# Side-chain chemistry at a nanobody interface with a BrnT family toxin

The site on this BrnT family toxin posed a mixed chemical problem. Aromatic and aliphatic side chains lay beside acidic residues and exposed backbone, so a binder had to cover nonpolar surface while replacing the water around any polar groups it buried. A series of nanobody variants was ranked against this site. All structures and binding effects described here were predicted by computation, and none should be taken as an experimental result.

Target sequence: MPISYDENKRLANIEKHGIDFIGSQVIFDNPMITQVDGRVYYGEERLQSYGILGNRVVFMVWTDREKPHIISIRPTDKQETAKFIKAIYG

Starting nanobody: EVQLVESGGGLVQPGGSLTLSCAASGFTLHSYVDAWYRQAPGKKRELVAAIRVTGRREYMDSVKGRFTISRDNAKNSVYLQMNSLRAEDTAVYYCARSLRMRGPYDSWGQGTLVTVSS

Residues were numbered sequentially along each chain, without an antibody numbering scheme. Each round made one swap in the nanobody, starting from the best design so far.

## The CDR loops across the site

With R100→S in CDR3, the predicted association with the target deteriorated sharply. The arginine had lain against target D29, N30 and P31 and formed a hydrogen bond to the backbone of D29. The serine variant could not be placed reliably, perhaps because so short a side chain could not span that loop. The starting design was retained.

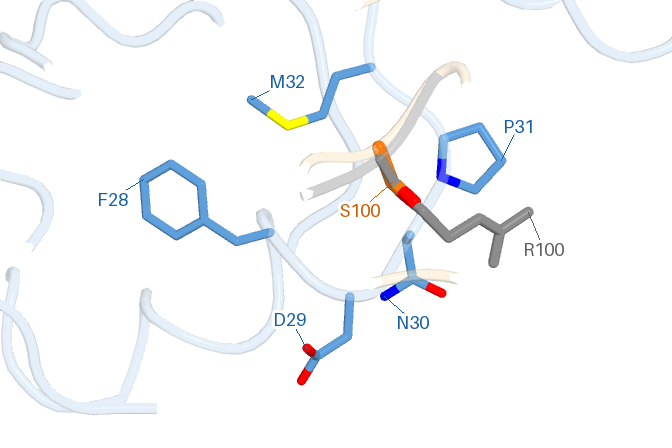
Close-up of R100→S, with the old side chain in gray, the new one in orange, and target F28 through M32 in blue. In every panel, a dashed line is a polar contact in that particular model; the discussion ignores those that don't recur across predictions.

Taken alone, the T54→N variant was expected to bind far less tightly than the starting design. In CDR2, the threonine had rested on L47 in a target strand. No dependable complex emerged with asparagine, whose larger, more polar side chain may have been a poor neighbour for leucine. The swap was dropped.

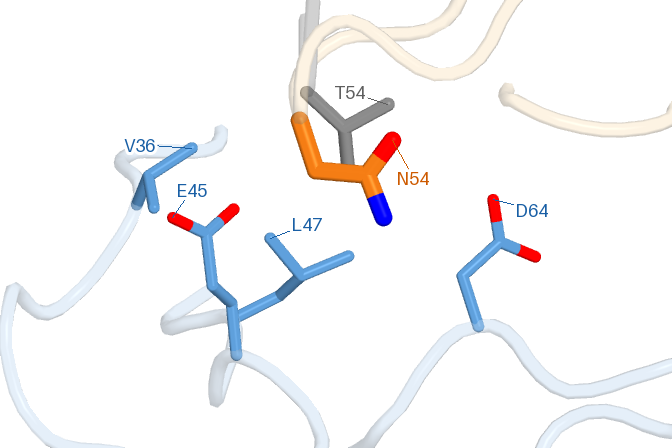
T54→N beside target V36, E45, L47 and D64.

What H30→T in CDR1 did to predicted binding was strengthen it. The histidine had leaned on target Q35, whereas the threonine only grazed T34. These contacts did not explain the gain, although the imidazole may have cost more to accommodate than it returned. T30 was carried forward.

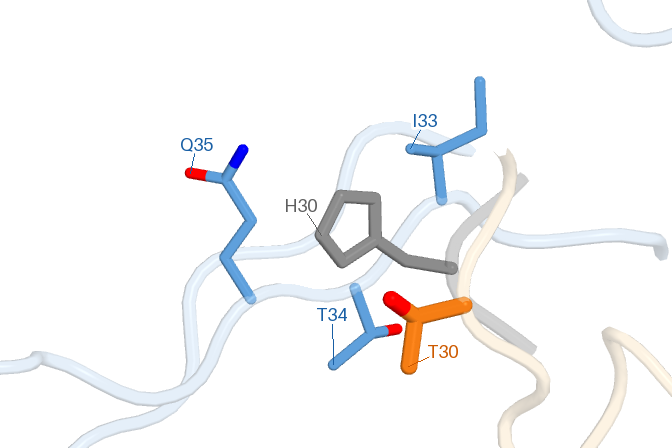
H30→T beside target I33, T34 and Q35.

## CDR3 and the surface around target F28

With R102→G, the modelled association became much weaker. The arginine had contacted target M1, while its backbone formed a hydrogen bond with that of F28. Glycine could in principle make the same bond, but the variant found no convincing position. Lost packing and a more flexible loop were both plausible causes, and R102 stayed.

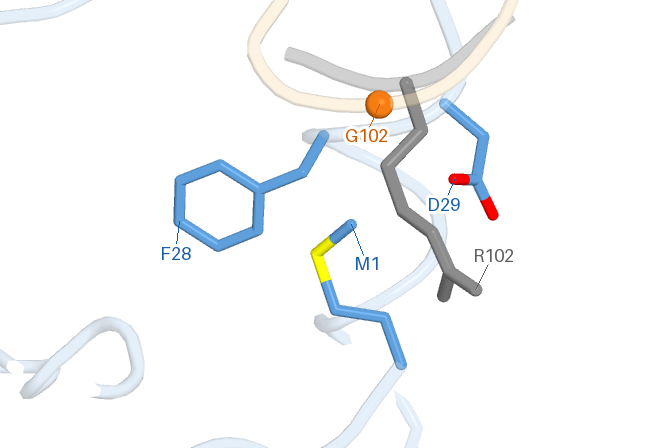
R102→G with target M1, F28 and D29.

The M101→P variant was predicted to bind far less tightly than the best design so far. The methionine had nestled among target M1, F28, W62 and P68, with a main-chain hydrogen bond to F28. Proline gave no trustworthy arrangement and was discarded. Its ring lacks methionine's reach, removes the backbone NH and restricts the chain, so it probably disturbed both packing and backbone pairing.

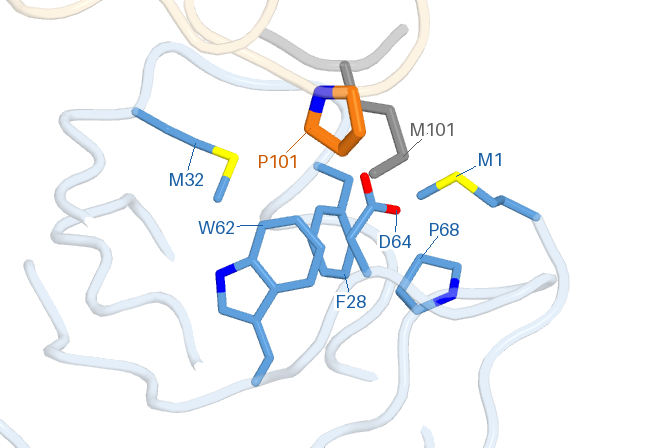
M101→P among target M1, F28, M32, W62, D64 and P68.

What R102→Q did to computed binding was weaken it. Glutamine preserved both the contact with target M1 and the backbone bond to F28, so the contacts alone did not account for the loss. Removing a positive charge near target D29 may have contributed. Arginine was kept.

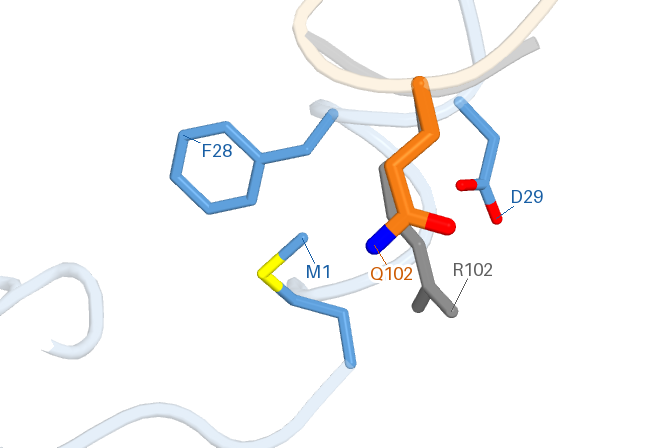
R102→Q with target M1, F28 and D29.

With R100→V, the predicted association fell off steeply. The complex became too uncertain to show any replacement for arginine's contacts along target D29 to P31. Valine offered hydrocarbon, but it presumably had too little reach, and its side chain could not donate a hydrogen bond to the D29 backbone. It was not adopted.

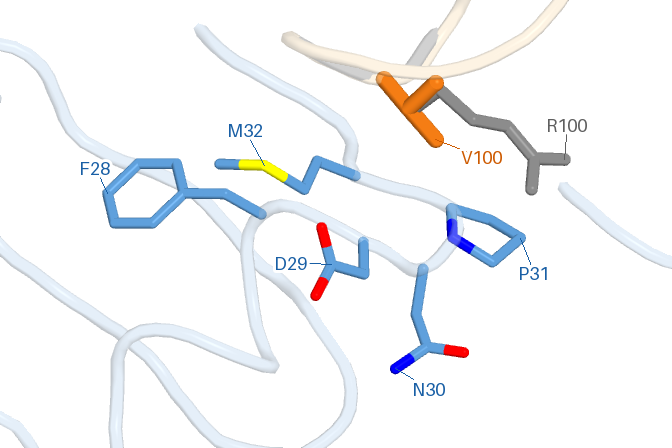
R100→V along target F28 through M32.

Taken alone, the R102→F variant was expected to bind much less tightly than the best design so far. Whereas arginine had engaged target M1 and the F28 backbone, phenylalanine left the binder without a well-defined placement. An aromatic ring was apparently not sufficient here, even beside target F28, and the swap was set aside.

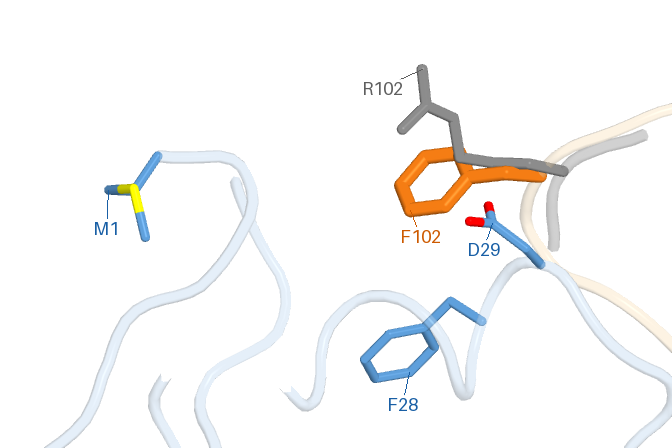
R102→F with target M1, F28 and D29.

What R100→I did to modelled binding was weaken it severely. No reliable structure remained to compare with arginine's fit against the target loop. Isoleucine added nonpolar bulk relative to valine, yet it too was branched near the backbone and had no side-chain donor for target D29. Hydrophobicity seemed a poor substitute, and R100 remained.

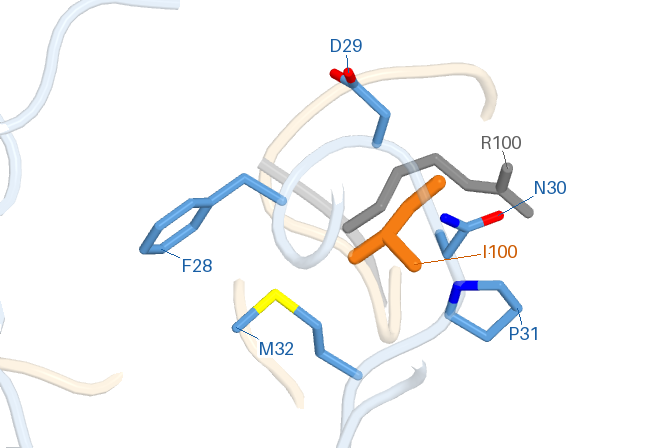
R100→I along target F28 through M32.

With R100→G, the computed association deteriorated greatly. Glycine removed the side chain that had covered target D29, N30 and P31, and the binding geometry became uncertain. Together with serine, valine and isoleucine, it suggested that the loop called for arginine's combination of length and a hydrogen-bonding tip. The best design so far was unchanged.

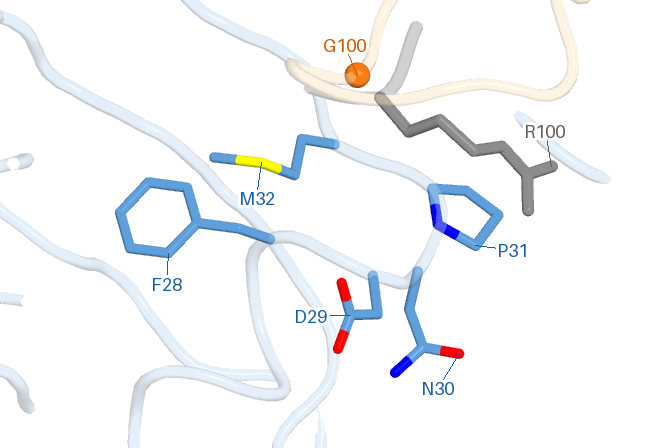
R100→G along target F28 through M32.

## Charged and nonpolar contacts of CDR2 and CDR3

The R52→E variant was predicted to bind far less tightly than the best design so far. This CDR2 arginine had formed a salt bridge with target D64. Glutamate yielded no credible complex, most likely because it replaced an attraction with repulsion between carboxylates. R52 was retained.

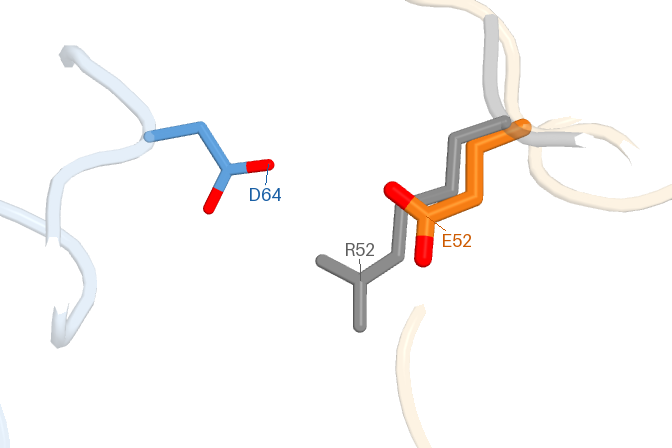
R52→E beside target D64.

What L99→K in CDR3 did to predicted binding was weaken it drastically. The leucine had covered target P31 and paired its backbone with that of M32. The lysine variant could not be positioned with any certainty and was dropped. Bringing a charged amine against the nonpolar proline ring may have carried an uncompensated cost in lost hydration.

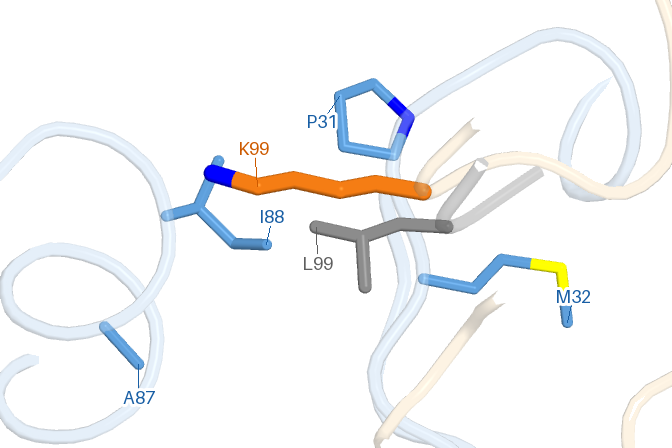
L99→K among target P31, M32, A87 and I88.

With L99→T, the modelled association deteriorated. Threonine kept the backbone bond to target M32 but gave up the packing on P31. The binder's neighbouring R100 also lost its contact with target D29, including the hydrogen bond. Leucine thus appeared both to cover the proline and to help position the next residue, and it stayed.

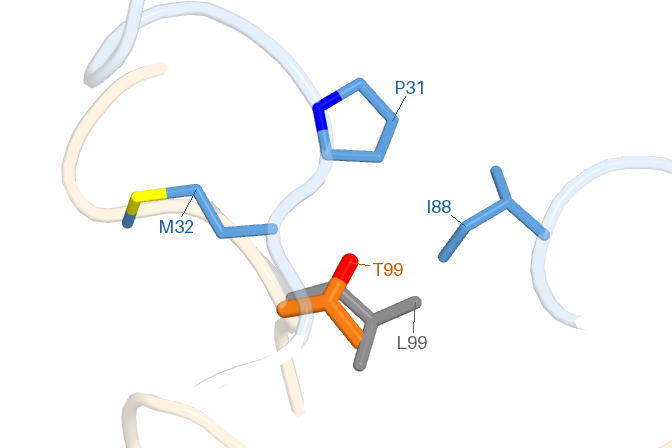
L99→T among target P31, M32 and I88.

Taken alone, the R102→W variant was expected to bind more tightly than the best design so far. Tryptophan preserved the backbone bond to target F28 and exchanged arginine's contact with M1 for a broader patch formed by P2, Q25, F28 and P68. The binder's M101 also lost touch with target M1. The large indole may have bridged a surface that phenylalanine could not, although the size of the gap between these aromatics remained unexplained. W102 was carried forward alongside T30.

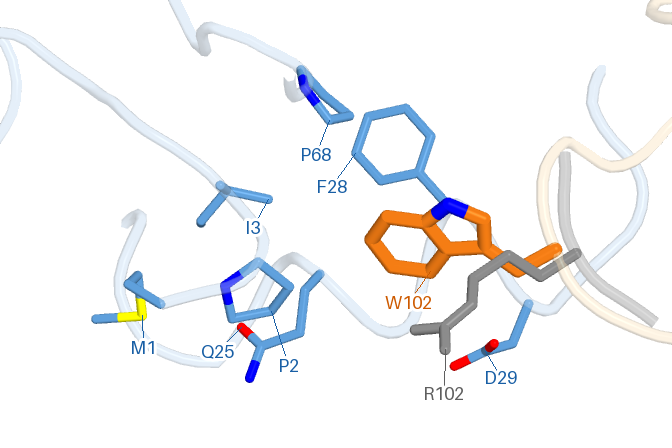
R102→W among target M1, P2, I3, Q25, F28, D29 and P68.

## CDR1 and CDR2 near target W62 and D64

What Y32→S in CDR1 did to computed binding was strengthen it. The tyrosine had pressed against target M32 and W62, while serine merely brushed M32. In CDR2, however, the binder's T54 gained contact with target W62 and a hydrogen bond to D64, and its V53 shifted from target V36 to T34. The binder's M101 lost contact with target P68. Removing the bulky ring may have let CDR2 settle more favorably, and S32 was kept.

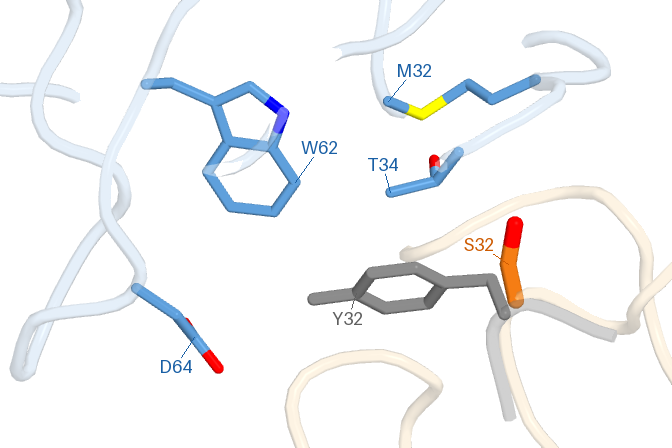
Y32→S beside target M32, T34, W62 and D64.

With T54→S, the predicted association improved. Serine retained the packing against target L47 and D64 and the hydrogen bond to D64, but no longer reached W62. The binder's R56 also lost a hydrogen bond to the backbone of target R65. These losses did not explain the gain, though the contrast with asparagine, tested in an earlier background, suggested that a small hydroxyl side chain suited the space. S54 was adopted.

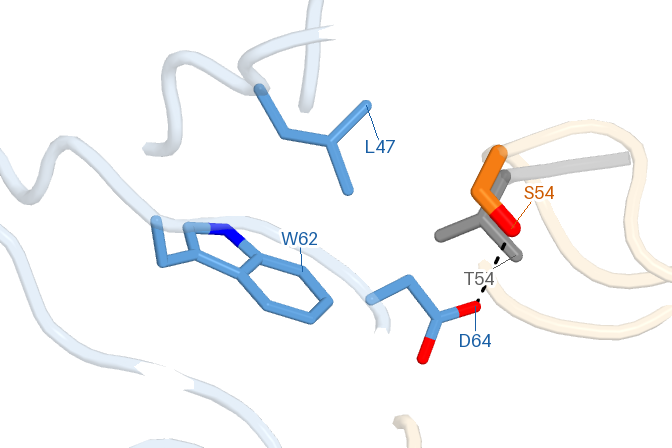
T54→S beside target L47, W62 and D64.

## The interface as a whole

The best design overall carried H30→T/Y32→S/T54→S/R102→W. It ranked far above the starting design in predicted binding, and its interface was modelled with confidence.

Final nanobody: EVQLVESGGGLVQPGGSLTLSCAASGFTLTSSVDAWYRQAPGKKRELVAAIRVSGRREYMDSVKGRFTISRDNAKNSVYLQMNSLRAEDTAVYYCARSLRMWGPYDSWGQGTLVTVSS

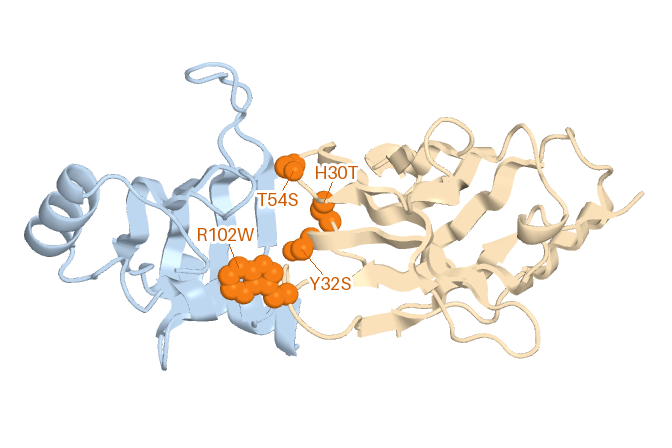
The whole final complex, with the target in pale blue, the binder in pale orange and the side chains that differ from the start as orange spheres.

The predictions favored a CDR3 that paired its backbone with target F28 and M32 and surrounded those bonds with well-matched side chains. These were a nonpolar leucine at 99 over target P31, a long arginine at 100 reaching the D29 backbone, a flexible methionine at 101 against F28, M32 and W62, and a broad tryptophan at 102 across P2, Q25, F28 and P68.

In CDR2, they favored a positive charge at 52 and a small hydroxyl at 54, both directed at target D64. In CDR1, smaller polar residues at 30 and 32 fared better than the original rings. The binder's L29, V53 and R56 also touched the target but were never varied. The predictions argued most strongly against an acid at 52, asparagine at 54, lysine at 99, short or branched residues at 100, proline at 101, and glycine or phenylalanine at 102.